Substitutions in a minibinder against a DUF234 domain-containing protein

Target, DUF234 domain-containing protein: MLPQLDHHASLAWEEICRVYILHTAEGVSDVGRWWGQAPTGVDRRTEEREIDVVGINGNRTPLVFGMCKWTNNHVDFDDLNPLDRLAQHVKGSTGAEDRYLFSRNGFSERLRAYAANDERCHLVTPDDICERFA

Starting minibinder: MSIRVEEYKSVEEFLRENPGARVRDIVRADNGVAILFAELDDTLYIVIAVEGPLTEDQQEIKDFFKRIEEADRRRRQ

Modelled complex:
Amino acid sequence: MLPQLDHHASLAWEEICRVYILHTAEGVSDVGRWWGQAPTGVDRRTEEREIDVVGINGNRTPLVFGMCKWTNNHVDFDDLNPLDRLAQHVKGSTGAEDRYLFSRNGFSERLRAYAANDERCHLVTPDDICERFA
Amino acid sequence: MSIRVEEYKSVEEFLRENPGARVRDIVRADNGVAILFAELDDTLYIVIAVEGPLTEDQQEIKDFFKRIEEADRRRRQ
Repeated sequence: MLPQLDHHASLAWEEICRVYILHTAEGVSDVGRWWGQAPTGVDRRTEEREIDVVGINGNRTPLVFGMCKWTNNHVDFDDLNPLDRLAQHVKGSTGAEDRYLFSRNGFSERLRAYAANDERCHLVTPDDICERFA
Repeated sequence: MSIRVEEYKSVEEFLRENPGARVRDIVRADNGVAILFAELDDTLYIVIAVEGPLTEDQQEIKDFFKRIEEADRRRRQ
């Protein structure tokens, strides 16, 4: 994987998203990114995978998983589903954690409909972040 | 927490002038631009370290950070 020209902006976006979680999500005392081995799904191999945002409480129990996109595309289930699959490999995860999707340009209609009916799925835009600090 | 967006010639210059600042992250680009996230006295500093022009993408993320700073400033008034 080679760095892209937009990689710098996406990394900066990730950091402000982590700051947002630290100051917004109930019970979270620390936030970082996670790296680990996860199945490829094609064979018996694993590969290194990353979760952009993992919020933990004081006992290091994960409470929040998040994925950050700084692109022109709408975020959709092609982003949520991999996050949920990767989260299963984080030590201490239970499947009850809050999931945050951060998107530069918003979300598909079907993902918005899904999130409206799932209290543990949060869709966050730059405007939402600005409102948090307003 | 307050938010400040500032420009410096380098990350090192900011840290020298603000020795108590605690670094959260430093993001570095191939063109020499860096963004430092640092906390000092209940303020999050987003420091754009640059000696030349920003790319369009770099300018856009900087503009977003300035929007956050402005929202925070308006709340305080």

Every structure and binding effect here is computed rather than measured.

1. Problem: Is the I35F variant predicted to bind the target worse than the parent sequence, here the starting minibinder? Solution: Yes, far worse. Binder I35, on strand 3, rests against target H8, whereas phenylalanine meets target A12. The backbone hydrogen bond between binder V27 and target H8 disappears, as does binder M1's contact with target F133. The larger ring may displace the sheet. The parent sequence stands.

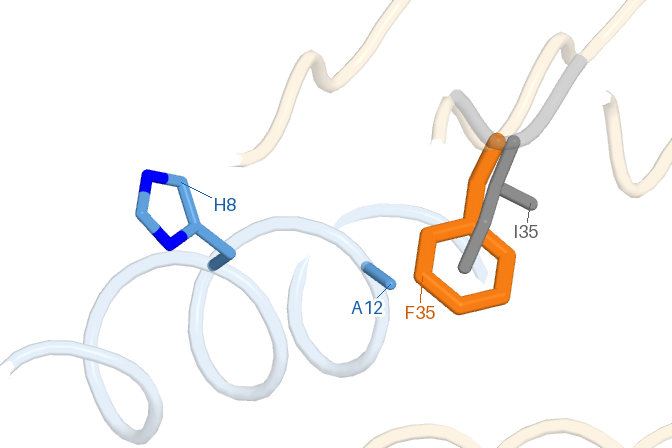
I35F beside target H8 and A12, with the old side chain gray, the new one orange and target residues blue. These views use one predicted model apiece and draw its polar contacts as dashes; the discussion ignores those that don't recur across predictions.

2. Problem: In your view, do R24I and A71L push the predicted affinity up or down? Solution: Down, sharply. Binder R24 forms a salt bridge with target E15 and touches target V19, while binder A71 lies against target A134. Isoleucine cannot keep the bridge and leucine needs more room, but the variant has no reliable pose to show which matters. Neither is kept.

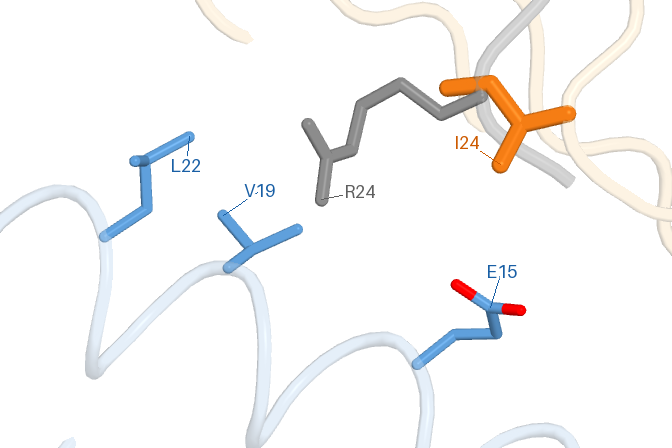
R24I with target E15, V19 and L22.

3. Problem: What binding outcome is expected for I46V relative to the parent sequence? Solution: Likely much impaired. Binder I46, on strand 4, only grazes target I16, and valine makes no lasting contact. Binder I61 loses target A9, while binder T55 gains target L5. These small shifts hardly explain the loss, though the missing methyl group may support the binder's own core. I46 stays.

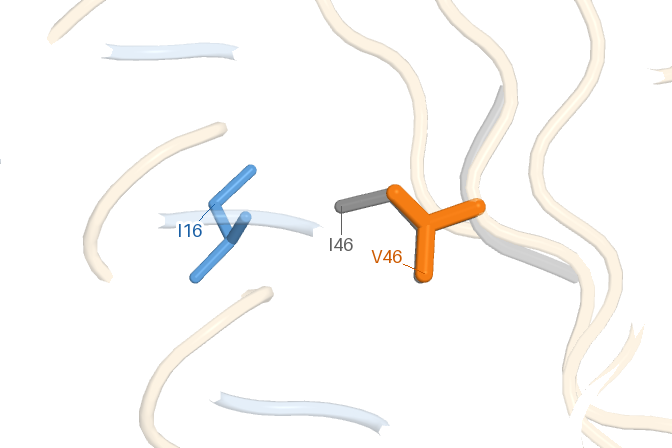
I46V with target I16.

4. Problem: Do D57E and F64N affect how the binder binds the target? Solution: They seem to: predicted binding weakens greatly. Binder F64, on helix 2, nestles among target W13, P126, I129 and C130, a nonpolar patch ill suited to asparagine. Binder D57 lies near the like charge of target D6, and glutamate keeps that charge. Losing the ring is the likelier cause, but the new pose is uncertain. Both are dropped.

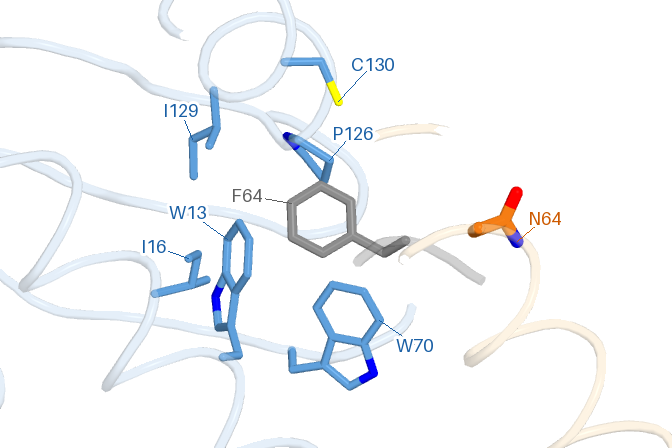
F64N overlaid on the parent's pose, with target W13, P126, I129 and C130.

5. Problem: What is the predicted binding outcome of V33T with A71D? Solution: A large reduction. Binder V33 brushes target H8, and binder A71 sits against target A134. Both sites become more polar, and aspartate would bring a charge to a nonpolar contact. With no dependable pose, neither substitution can be singled out. The parent sequence remains.

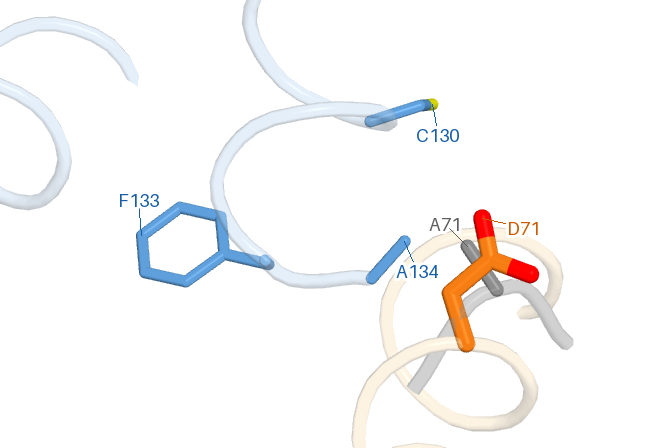
A71D with target C130, F133 and A134.

6. Problem: Is the R67Y variant expected to bind worse than the parent sequence? Solution: Yes, much worse. Binder R67 forms a salt bridge with target D127 and leans on target C130. The variant cannot be placed reliably, but tyrosine has no positive charge, so the missing bridge is a plausible cause. Arginine is retained.

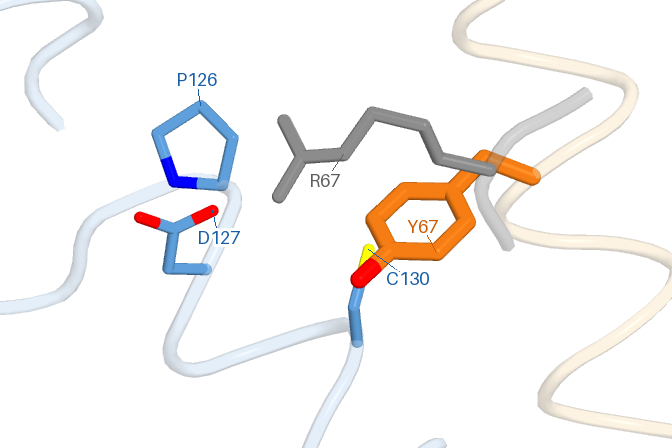
R67Y with target P126, D127 and C130.

7. Problem: Would you say I61A and F64D move the modelled affinity up or down? Solution: Far down. Binder I61 covers target A9, W13 and W70, and binder F64 fills the adjoining nonpolar patch. Shrinking one and charging the other probably strips helix 2 of much of its hydrophobic grip, and no trustworthy pose emerges. Neither goes forward.

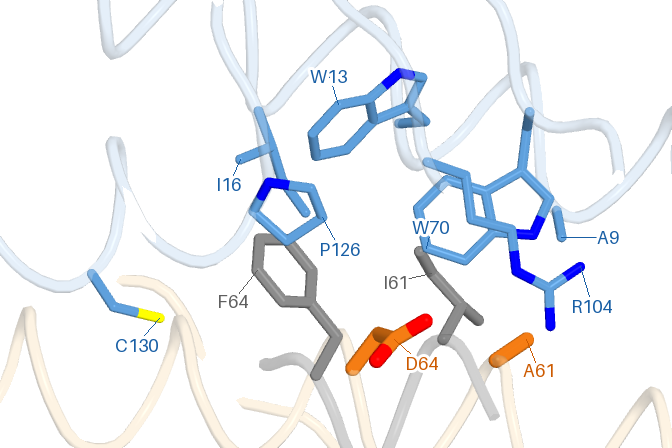
F64D and I61A with target A9, W13, W70, P126 and C130.

8. Problem: How is binding expected to compare with the parent sequence after F64Y and D72N? Solution: Likely severely impaired. Tyrosine keeps the ring of binder F64 but adds a hydroxyl that may be costly to bury near target W13 and I129. Binder D72 only skims target F133, yet its replacement could also contribute. The bound arrangement is unresolved, and both are discarded.

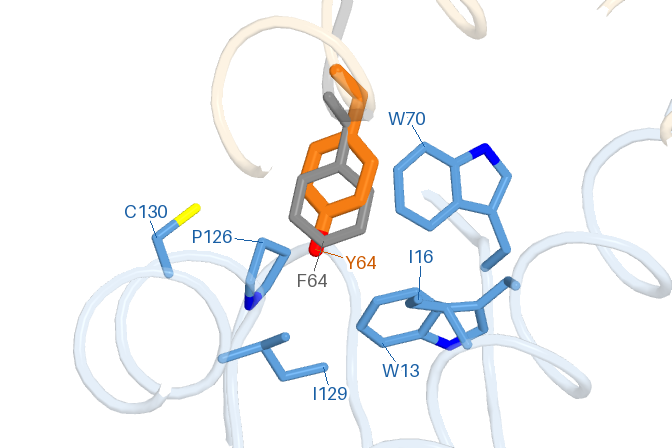
F64Y overlaid on the parent's pose, with target W13, P126, I129 and C130.

9. Problem: Can you tell whether I3M and I68E affect binding? Solution: They seem to: computed binding weakens greatly. Binder I3 touches target F133, and binder I68 lies against target I16 and F133. Glutamate would put a charge among these hydrophobic side chains, probably a harsher change than methionine, although no reliable pose confirms this. The parent sequence is unchanged.

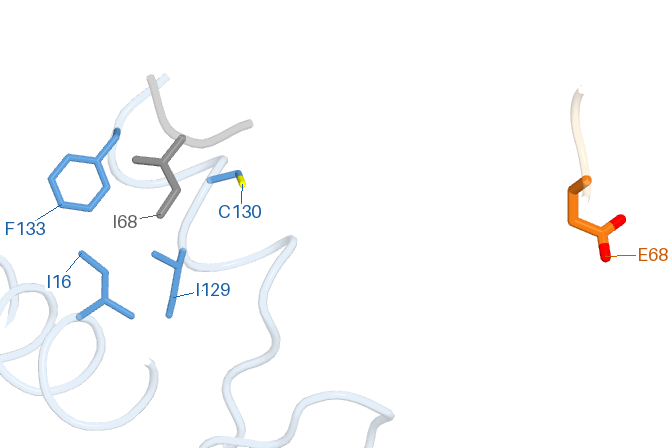
I68E overlaid on the parent's pose, with target I16, I129, C130 and F133.

10. Problem: What do D25H and A34T do to predicted binding? Solution: They reduce it steeply. Binder D25 sits against the like charge of target E15, and binder A34 has only a glancing contact with target H8. Histidine should ease the repulsion, so its bulk or the branched threonine may outweigh that relief. The pose is too uncertain to decide, and neither is adopted.

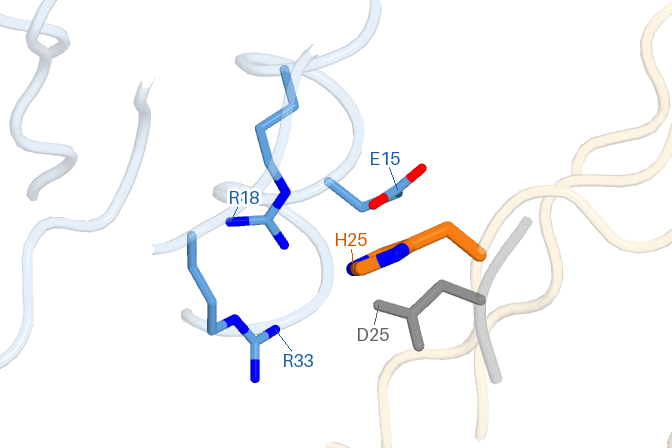
D25H overlaid on the parent's pose, with target E15, R18 and R33.

11. Problem: Is the design with R24D and E60A predicted to bind worse than the parent sequence? Solution: Yes, it is worse. Binder position 24 trades its salt bridge with target E15 for repulsion and leaves target V19. Binder E60 bridges to target R104 and touches target W70, which alanine scarcely reaches. Binder M1 and I61 also lose target F133 and A9, respectively. Either substitution could be responsible, and both are set aside.

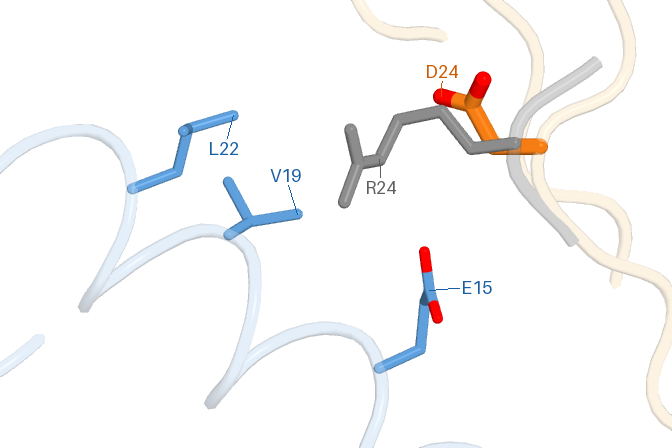
R24D with target E15, V19 and L22.

12. Problem: Which way do you think V27L and F65Y push the computed affinity? Solution: Down, by a wide margin. Binder position 27 keeps its backbone hydrogen bond with target H8, but its packing moves from target H8 and L11 to L11 and A12. Binder position 65 still touches target I16, but now hydrogen-bonds to the backbone of target A12 instead of packing there. Binder F64 gains target I16, while binder F37 loses target A12 and binder M1 loses target F133. The new bond apparently cannot repay the disturbed packing, and neither substitution is kept.

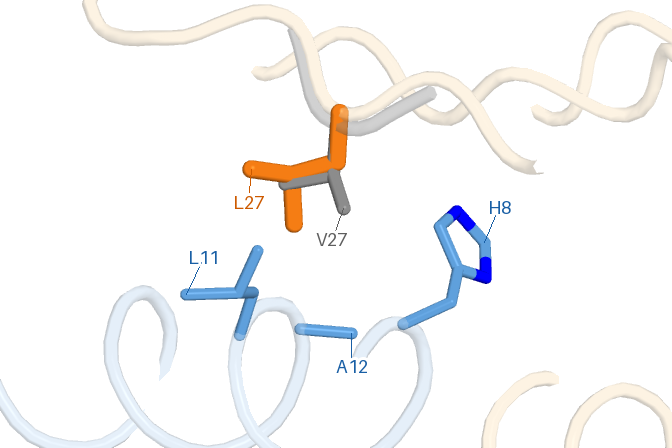
V27L with target H8, L11 and A12.

13. Problem: What outcome is expected for Q58R with E60K, relative to the parent sequence? Solution: Binding is likely much impaired. Binder Q58 grazes target H8, and binder E60 pairs with target R104. Lysine would turn that attraction into repulsion, and arginine adds more positive charge nearby. Without a dependable pose this remains an inference. The parent sequence stands.

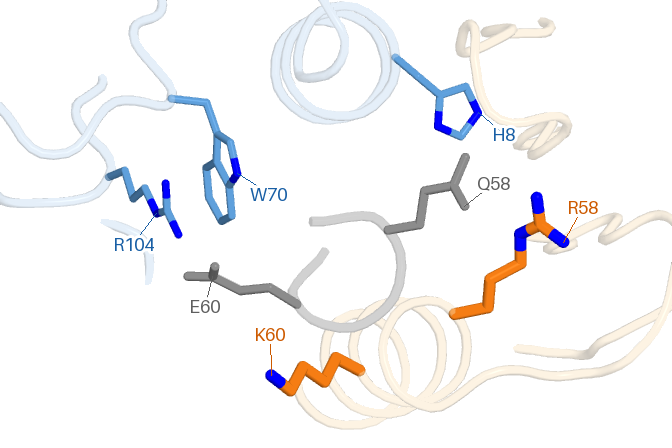
E60K and Q58R overlaid on the parent's pose, with target H8, W70 and R104.

14. Problem: Do I3Y and I68L affect how the binder binds the target? Solution: They seem to: predicted binding improves. Binder position 3 keeps its contact with target F133. Binder L68 retains target I16 and F133 and adds C130, suggesting that leucine's shape suits this nonpolar surface. Elsewhere, binder N31 reaches target L5, binder V33 meets target H8, and binder D57 forms a salt bridge with target R104. Binder M1 and E60 lose target F133 and W70, respectively. This design cannot separate the substitutions, and both enter the parent sequence.

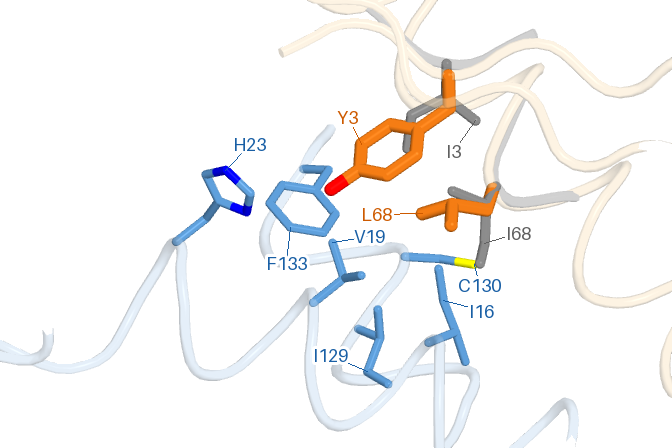
I68L and I3Y with target I16, V19, H23, I129, C130 and F133.

15. Problem: What is the modelled binding outcome of D25N with E60M? Solution: An improvement. At binder position 25, asparagine replaces repulsion from target E15 with a hydrogen bond and, unlike histidine, stays close to aspartate in size. Binder position 60 gives up its salt bridge and lies along target R104, perhaps affordably because binder D57 now pairs with that arginine. Neither is tested alone, and both join the parent sequence.

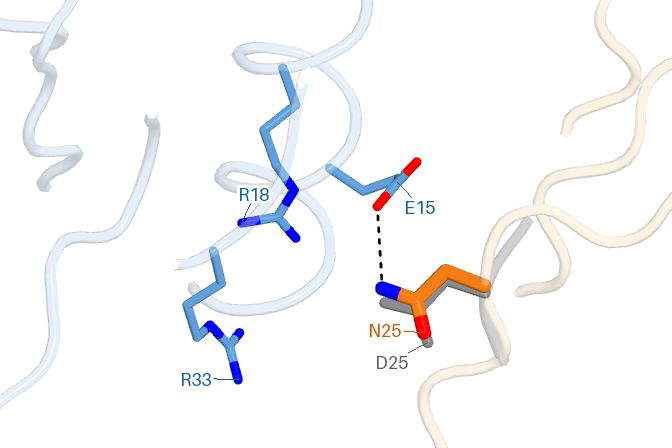
D25N with target E15, R18 and R33.

16. Problem: Is the design with G20N and E39Y predicted to bind worse than the parent sequence? Solution: No, it is about equivalent. Binder position 20, in a loop, makes no stable target contact before or after. Binder position 39, previously unengaged, gains a hydrogen bond to target H23. Binder R24 leaves target V19, bonds to the backbone of target V31 and nears the like charge of target R18. Gains and losses may cancel, and neither substitution is carried forward.

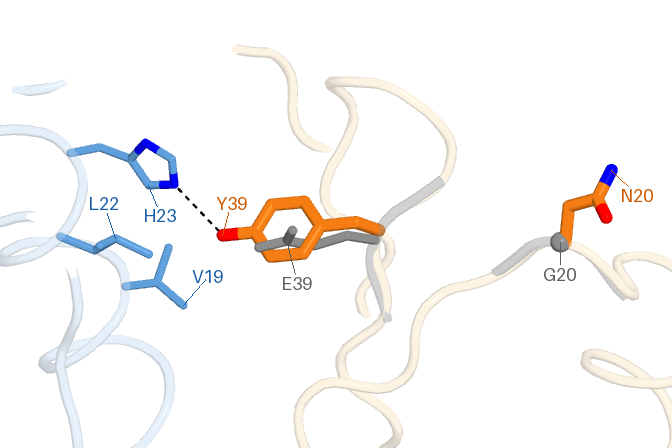
E39Y and G20N with target V19, L22 and H23.

17. Problem: In your opinion, does Y3I push the predicted affinity up or down? Solution: Up. The restored isoleucine touches target F133, as tyrosine does. Binder M1 regains target F133 and binder L68 adds target I129, while binder L44 and F64 lose target V19 and I16, respectively. The smaller residue may let its neighbours settle around target F133, which hints that I68L drives the gain in design 14. Y3I enters the parent sequence.

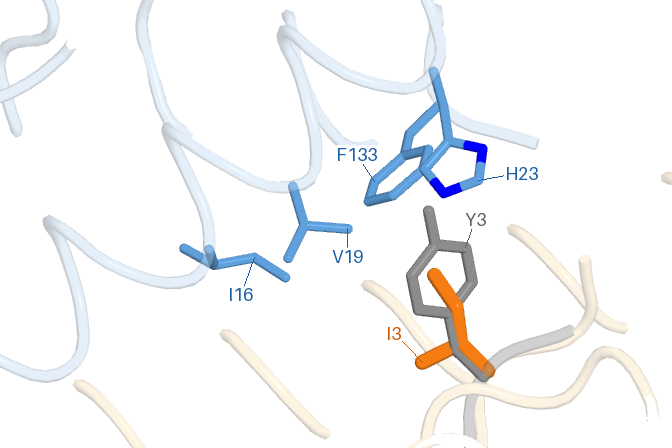
Y3I with target I16, V19, H23 and F133.

18. Problem: What is the expected binding outcome of A29V and R76N relative to the parent sequence? Solution: Likely greatly impaired. Binder position 29 still touches target H8, but binder V27 loses its backbone hydrogen bond there, binder V33 loses its contact there, and binder N31 leaves target L5. Binder position 76 loses its faint contact with target A134. Binder L44 and A71 gain target V19 and A134, respectively, evidently too little to compensate. Valine may wedge the sheet away, though R76N cannot be excluded. Both are dropped.

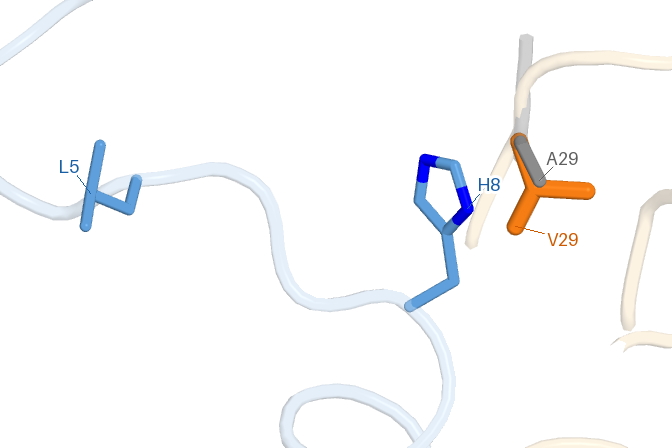
A29V with target L5 and H8.

The best is design 17, which differs from the start by D25N, E60M and I68L and is predicted to bind far better, with a confidently modelled interface.

Final sequence: MSIRVEEYKSVEEFLRENPGARVRNIVRADNGVAILFAELDDTLYIVIAVEGPLTEDQQMIKDFFKRLEEADRRRRQ

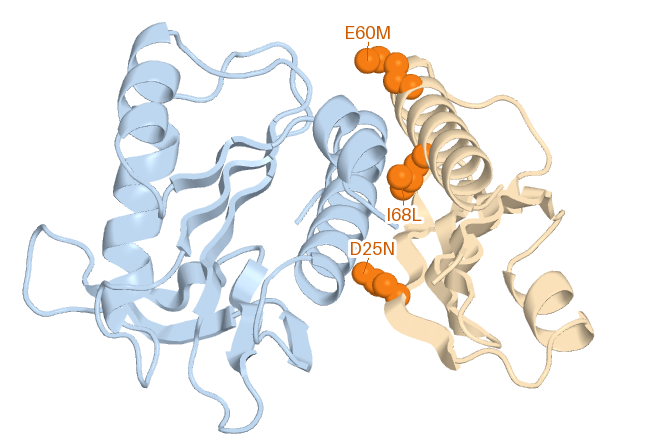
The whole final complex, with the target pale blue, the binder pale orange and the side chains that differ from the start as orange spheres.

The predictions favor a hydrophobic face on binder helix 2: I61 against target A9, W13 and W70; F64 against target W13, P126, I129 and C130; F65 against target A12 and I16; and leucine at 68 against target I16, I129, C130 and F133. At binder position 3, they prefer isoleucine to tyrosine beside target F133.

Around this core, they favor complementary charges, pairing binder R24 with target E15, binder R67 with target D127, and binder D57 with target R104. A small neutral hydrogen-bonding residue at binder position 25 and methionine at 60 are favored as a pair.

They also favor a close fit of the sheet against target H8, with binder V27, A29 and I35 no larger than they are and the backbone hydrogen bond intact. They argue against shortening binder I46, removing the arginine salt bridges, or putting polar groups on the helix's hydrophobic face, though much of this evidence comes from paired substitutions.